Researcher: The target is an anti-sigma regulatory factor from Bacteroidota, possibly just one domain of it, and the binder is a 74-residue minibinder.

Target sequence: MKAESKFQIFDAVPDSLEPIRDFIAAFATANNIERKKIFKLSLAVDEIATNIMNYGYPLAGIDDGTIQVSIGYQDKQLKVVLEDHAMPFNPIEKGMPTPEDLMKPVEDRPIGGLGIFLARQSVDLFDYEYREGKNRNIFVVAID

Starting binder: MIISKKEFLRKAMEYLKERGVSYEDRYNFLDLIFDVDEVDEKDEIEVYFPLEDIFNHIFKKKEFYKKAGIKFNF

This is the structural model for those sequences.
């Protein structure tokens, strides 16, 4: 099967969350990917996109930010990349509570940590890179 | 803390059972997120949060999970 990929740019606002999920679902359904895998990928993307919208851009002082969503299917791997230009934020590092954080109420811990935890559990690979002034959050779900 | 994924899921099943969630609903929910049927004996999970905090976060997103057929009857 030939490799397929698409991308779309969304405003980084909560109203974009459902369109982002629909974009992922439409692509995955067109590639005959089962609903469970689509749900798992959508859950992870939703949690990270929510953090970008609610924390990433606001902390950077940017009110017209965007999220570029790229999705591809190749070699039995469904892959999504979220790109944003908010301040650099590695959720693998900064979303993990320190021992000191674990002594605090959840609301006083690193922003978005529970969402990051769920995102990492939902996909087979979650990775991060900072490149060309952009955060890139990478999600892979293995098919079959 | 790093624990076996099977142990984590056992604890999660008990947490939901204590809150009156039926076996079918607990199983379907946990399988959608954690792949209960595909867990290997050697699979591990790193857990930073109490189960209460995890499920409270999930419950704030009830509508998202309802679209996947998950019911929350607490």
């Amino acid at each position: 099967m030939k490799a397929e990929s698409k991308f779309q740019i969304f405003d980084a606002v909560p109203d974009s969350l459902e369109p982002i999920r629909d974009f992922i679902a439409a692509f995955a359904t067109a590639n005959n990917i089962e609903r469970k895998k689509i749900f798992k990928l959508s859950l992870a993307v939703d949690e990270i996109a929510t953090n970008i919208m609610n924390y990433g851009y606001p902390l950077a002082g940017i009110d017209d930010g965007t999220i570029q969503v790229s999705i591809g299917y190749q070699d039995k791997q469904l892959k999504v990349v979220l790109e944003d230009h908010a301040m650099p934020f590695n959720p693998i590092e900064k979303g993990m509570p320190t021992p000191e954080d674990l002594m605090k109420p959840v609301e006083d811990r690193p922003i978005g940590g529970l969402g990051i935890f769920l995102a990492r559990q939902s996909v087979d690979l979650f990775d991060y890179e900072y490149r060309e002034g952009k955060n890139r959050n990478i999600f892979v779900v293995a098919i079959d | 803390m790093i624990i076996s994924k099977k142990e984590f899921l056992r604890k999660a099943m008990e947490y939901l059972k204590e809150r009156g969630v039926s076996y079918e609903d607990r199983y379907n929910f946990l399988d959608l997120i954690f792949d209960v049927d595909e867990v290997d004996e050697k699979d591990e999970i790193e857990v930073y949060f109490p189960l209460e905090d995890i499920f409270n976060h999930i419950f704030k997103k009830k509508e998202f999970y309802k679209k996947a057929g998950i019911k929350f009857n607490f």

What is the site like?

Modeller: It is mostly helical. The target offers nonpolar side chains such as Phe39, Leu43, Leu114, Phe117 and Leu118, charged ones such as Lys36, Lys40 and Glu47, and loop residues Met96, Pro97 and Arg109. The structures and every effect on binding come from computation, not measurement. Each variant is compared with the parent sequence, meaning the best design so far.

Researcher: What does Phe49Tyr do, in a binder loop?

Modeller: Computed binding stays about level. Phe49 lies against the target's Gly113, Leu114 and Phe117. Tyrosine keeps the Gly113 and Leu114 contacts, while the binder's Val47 picks up Phe117. The added hydroxyl brings no evident benefit, and the parent stays.

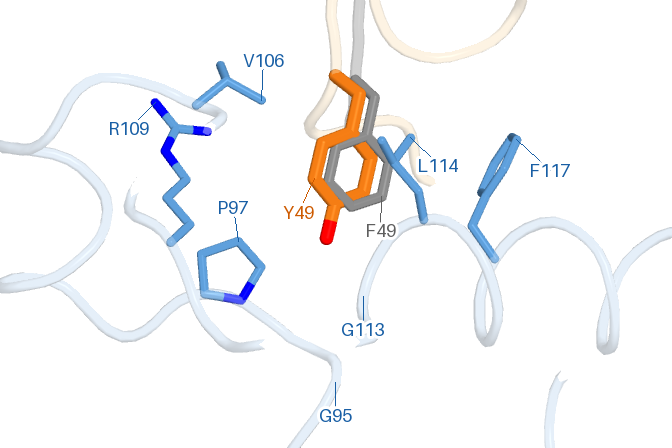
Phe49Tyr near the target's Gly113, Leu114 and Phe117, with the old side chain gray, the new one orange and target residues blue. In every panel, a dashed line is a polar contact in that particular model; the description keeps to bonds found in a majority of the models.

Researcher: And Phe49Tyr together with Pro50Lys next door?

Modeller: Again there is no real predicted change, so neither is kept. Here Tyr49 touches the target's Val106, Gly113, Leu114 and Phe117, and hydrogen bonds to the backbone of Gly113 and Leu114. Pro50 only grazes the target's Arg109, and lysine finds no lasting partner. The new hydrogen bonds may merely replace bonds to water.

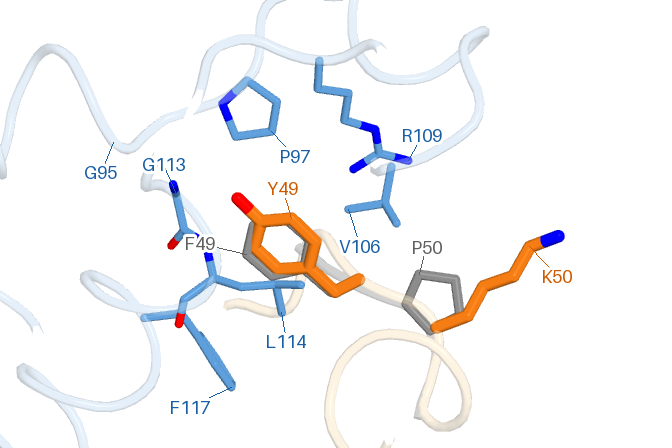
Phe49Tyr and Pro50Lys, with the target's Val106, Arg109, Gly113, Leu114 and Phe117.

Researcher: What about Asp31Asn, in the binder's second helix?

Modeller: It is predicted to be neutral and is not adopted. The salt bridge to the target's Lys36 gives way to a backbone hydrogen bond with the same residue, suggesting that this charge is dispensable.

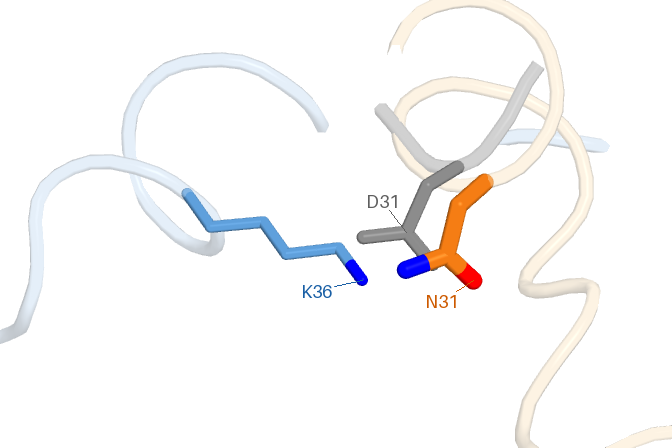
Asp31Asn beside the target's Lys36.

Researcher: How do Ile45His and Pro50Arg fare together?

Modeller: They give a predicted loss and are dropped. Ile45, on the binder's second strand, rests against the target's Phe117 and Gln121, but the variant has no reliable docked position to compare. A more polar histidine may suit Phe117 poorly, or Arg50 may repel the target's Arg109. The two effects cannot be separated.

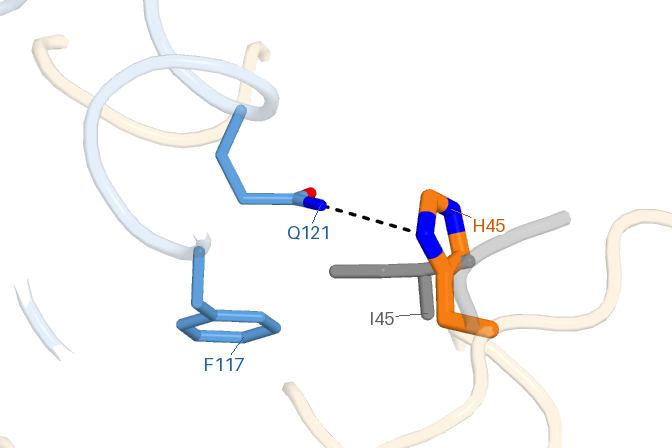
Ile45His with the target's Phe117 and Gln121.

Researcher: What happens with Glu46Ala, on that same strand?

Modeller: Computed binding hardly moves, and the parent stands. The glutamate only brushes the target's Met96 and Phe117, and alanine still brushes Phe117. The binder's Asp53 also loses touch with the target's Val106, at no apparent cost.

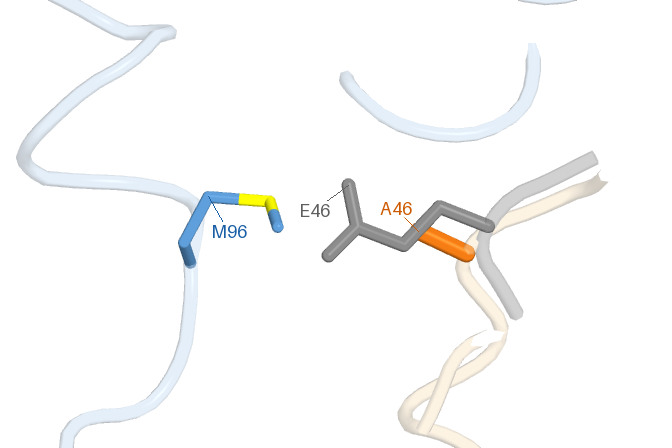
Glu46Ala near the target's Met96.

Researcher: And Asp31Ala combined with Phe49Ile?

Modeller: Computed binding goes down, so both are discarded. The placement becomes too uncertain to read new contacts. The substitutions remove the charge facing the target's Lys36 and the ring against Gly113, Leu114 and Phe117. Since Asn31 is tolerated, I suspect the missing ring, though neither substitution is tested alone.

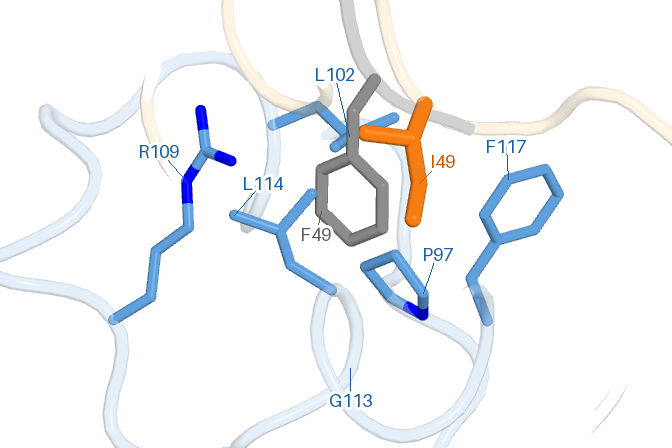
Phe49Ile with the target's Pro97, Gly113, Leu114 and Phe117.

Researcher: What does Pro50Leu do by itself?

Modeller: The prediction is essentially unchanged, as is the parent. Proline's faint contact with the target's Arg109 disappears, and leucine makes no stable one. This loop position seems to contribute little directly.

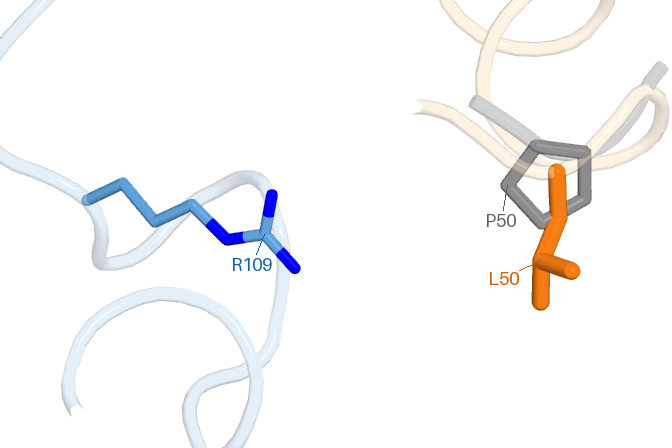
Pro50Leu near the target's Arg109.

Researcher: What about Asn56Glu, in the binder's third helix?

Modeller: That is a predicted gain, and it joins the parent sequence. Neither side chain holds a contact with the target. Elsewhere, the binder's His57 gains the target's Gly115, while its Tyr65 loses Leu43. The contacts don't really explain the result. Glutamate favors helices more than asparagine does, so it might steady this one.

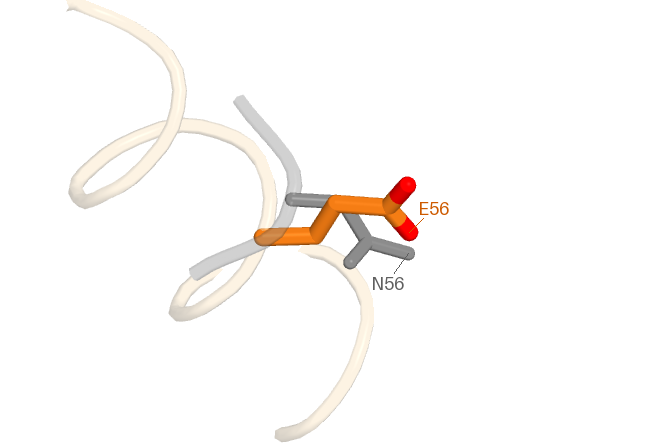
Asn56Glu, with no target residue close enough to be drawn.

Researcher: And Asp35Trp, in the loop after the second helix?

Modeller: Computed binding holds roughly steady, so Asp35 remains. Its salt bridges to the target's Lys36 and Lys40 are traded for tryptophan packing against Lys36, Lys37 and Lys40. Lysine has both a charged tip and a hydrocarbon stem, which may let either chemistry serve. The binder's Asp31 also shifts its backbone hydrogen bond from Lys36 to Lys40, and its Lys61 loses a salt bridge to the target's Asp46.

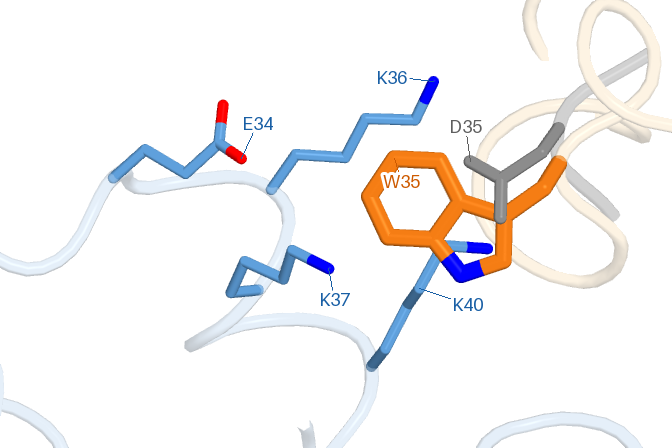
Asp35Trp with the target's Lys36, Lys37 and Lys40.

Researcher: How does Phe8Asp with Leu32Ile come out?

Modeller: As a large predicted loss, with no dependable model of the complex, and both are rejected. Leu32, in the second helix, lies against the target's Phe39, while Phe8, in the first, has no lasting target contact. A charge at position 8 could upset the binder's own fold, and beta-branched isoleucine could fit poorly at 32. Either might be responsible.

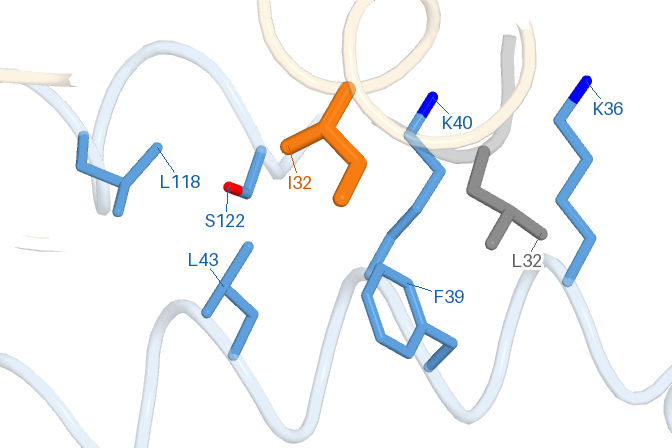
Leu32Ile laid onto the earlier design's pose, with the target's Lys36, Phe39, Lys40 and Leu43.

Researcher: What about Ile54Trp, in the third helix?

Modeller: Computed binding falls, and isoleucine stays. In the parent it touches the target's Phe117. Tryptophan reaches Leu114 and Leu118 as well, but the binder's Asp53 loses Leu114. The bulky ring may crowd its neighbors, so touching more residues need not mean fitting better.

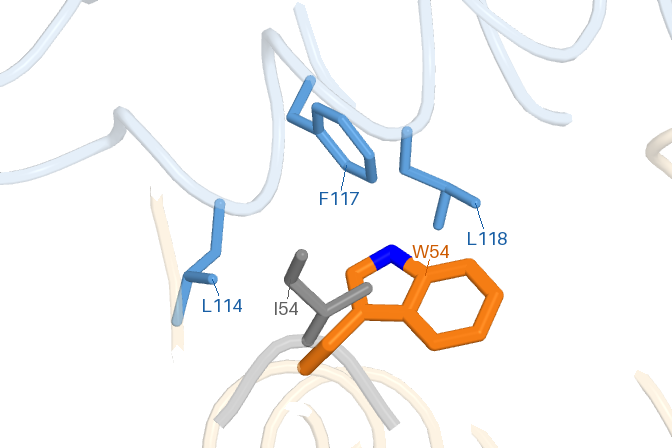
Ile54Trp with the target's Leu114, Phe117 and Leu118.

Researcher: And Phe34Pro, at the end of the second helix?

Modeller: Computed binding drops sharply, and the substitution is set aside. Phe34 makes only marginal contact with the target's Gln121 in this parent, yet the variant cannot be placed with confidence. Proline lacks a backbone NH and restricts the chain, so I infer a distorted helix or lost packing within the binder.

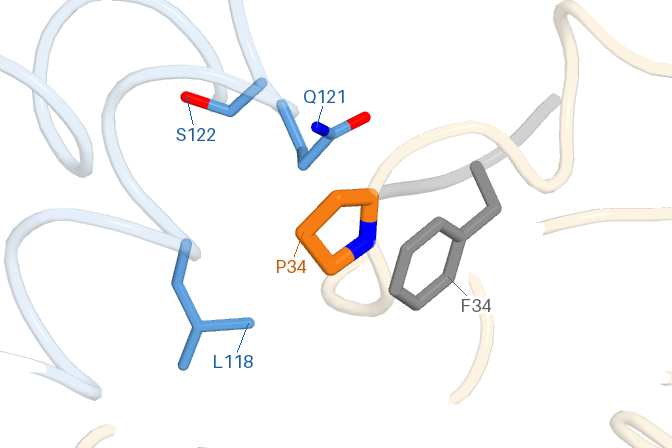
Phe34Pro near the target's Leu118, Gln121 and Ser122.

Researcher: What does Ile58Glu do, in the third helix?

Modeller: It causes a large predicted loss and is not kept. Ile58 sits against the target's Leu118, while the glutamate variant yields no trustworthy arrangement. Pressing a carboxylate against leucine would strip away its water without supplying a polar partner, a plausible cause.

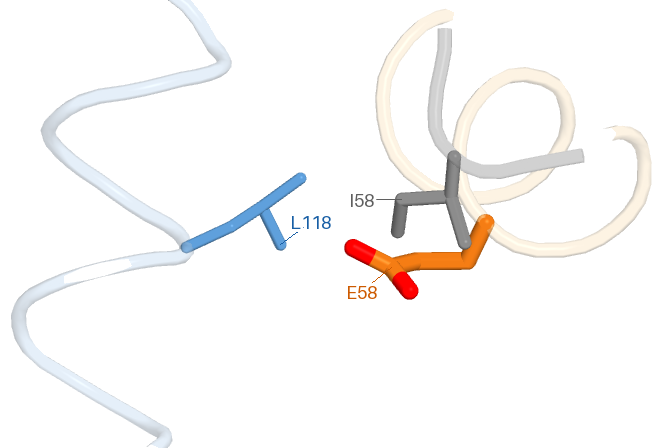
Ile58Glu beside the target's Leu118.

Researcher: What about its neighbor, with His57Tyr?

Modeller: Computed binding goes up a great deal, and this variant becomes the parent sequence. Both side chains hydrogen bond to the target's Glu47 and pack against Glu47, Leu114, Gly115 and Leu118. With the same partners, the difference may be fit: a larger, less polar ring could cover the leucines better while its hydroxyl serves the glutamate. Elsewhere, the binder's Leu32 gains the target's Lys36, its Asp53 loses Leu114, and its Lys61 loses the Asp46 salt bridge and its packing against Glu47.

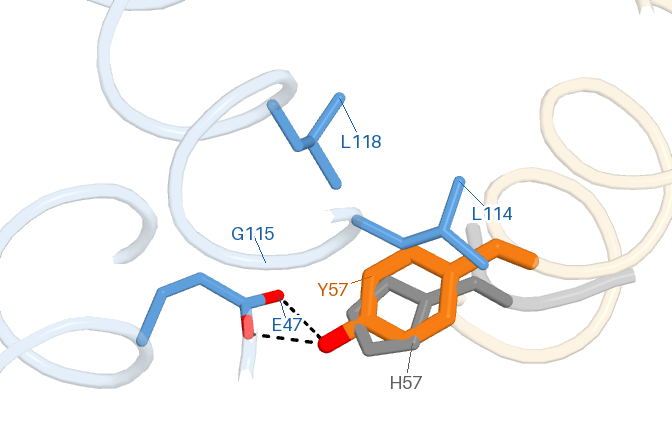
His57Tyr with the target's Glu47, Leu114, Gly115 and Leu118.

Researcher: How do Leu9Ile and Leu32Gln do as a pair?

Modeller: They bring a predicted gain, and both enter the parent sequence. Position 9, in the first helix, stays out of steady contact with the target. Gln32 keeps leucine's contact with the target's Phe39 but not Lys36. Around them, the binder's Phe29 gains Phe39, Ile33 gains Ser122 and Asp53 regains Leu114, while Phe64 leaves Arg21 and Phe39, and Lys61 leaves Leu118. That suggests the interface settles differently, but neither substitution can take the credit alone.

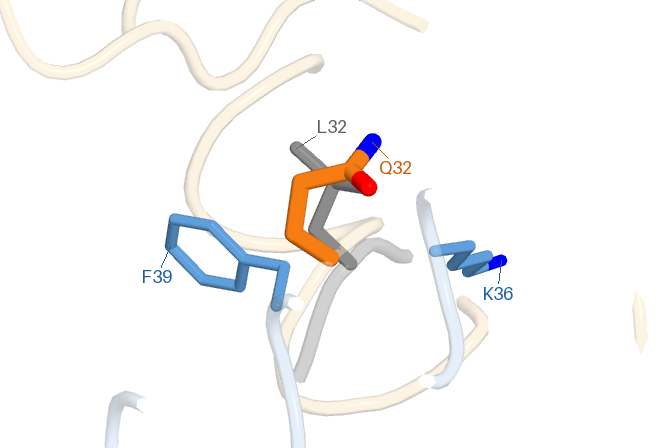
Leu32Gln with the target's Lys36 and Phe39.

Researcher: And Tyr57His with Phe74His, at the binder's C-terminus?

Modeller: The result is a predicted loss, so the parent is retained. His57 keeps the hydrogen bond to the target's Glu47 but no longer packs against it. Phe74 lies against the target's Arg35, Lys36 and Phe39, whereas His74 only skims Arg35. The binder's Pro50 newly meets the target's Leu102. The earlier comparison at position 57 suggests that the reversal hurts, and the lost Phe74 packing may add to it.

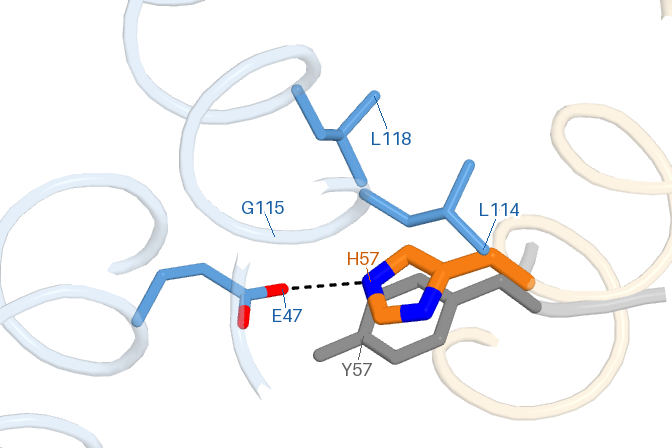
Tyr57His with the target's Glu47, Leu114, Gly115 and Leu118.

Researcher: Which design is best overall?

Modeller: The one carrying Leu9Ile, Leu32Gln, Asn56Glu and His57Tyr. It shows a large predicted gain over the start, and its interface is modelled with confidence.

Final binder: MIISKKEFIRKAMEYLKERGVSYEDRYNFLDQIFDVDEVDEKDEIEVYFPLEDIFEYIFKKKEFYKKAGIKFNF

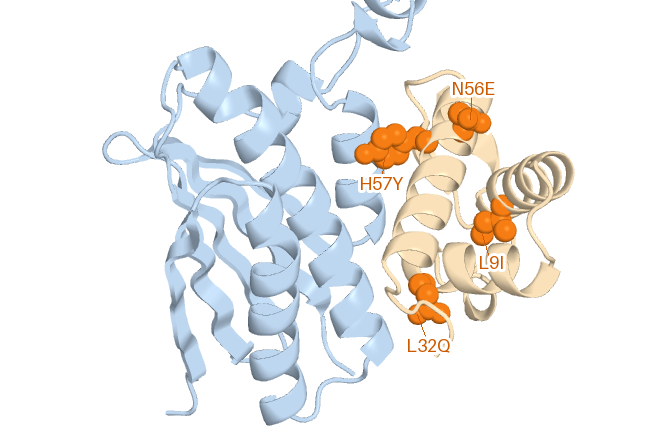
The whole final complex, with the target pale blue, the binder pale orange and side chains that differ from the start as orange spheres.

Researcher: So what does this target want from a binder?

Modeller: The predictions favor close nonpolar coverage of the target's Leu114, Phe117 and Leu118. On the binder, the clearest preference is tyrosine at 57, which packs against the leucines and hydrogen bonds to the target's Glu47. Around it they favor a modest hydrophobic side chain at 54, a nonpolar one at 58 and, less certainly, an aromatic ring at 49 and isoleucine at 45.

The target's Phe39 forms another patch, covered by the binder's Phe29, Gln32, Tyr65, Phe72 and Phe74, though their separate contributions are unresolved. The binder's Asp31 and Asp35 pair with target lysines, but either charge can go with little predicted effect. Glutamate at 56, and Ile9 together with Gln32, are favored for reasons that remain uncertain.

The predictions argue against glutamate at 58, tryptophan at 54 and proline at 34, and for caution about putting a charge on a hydrophobic position such as the binder's Phe8, even away from the interface.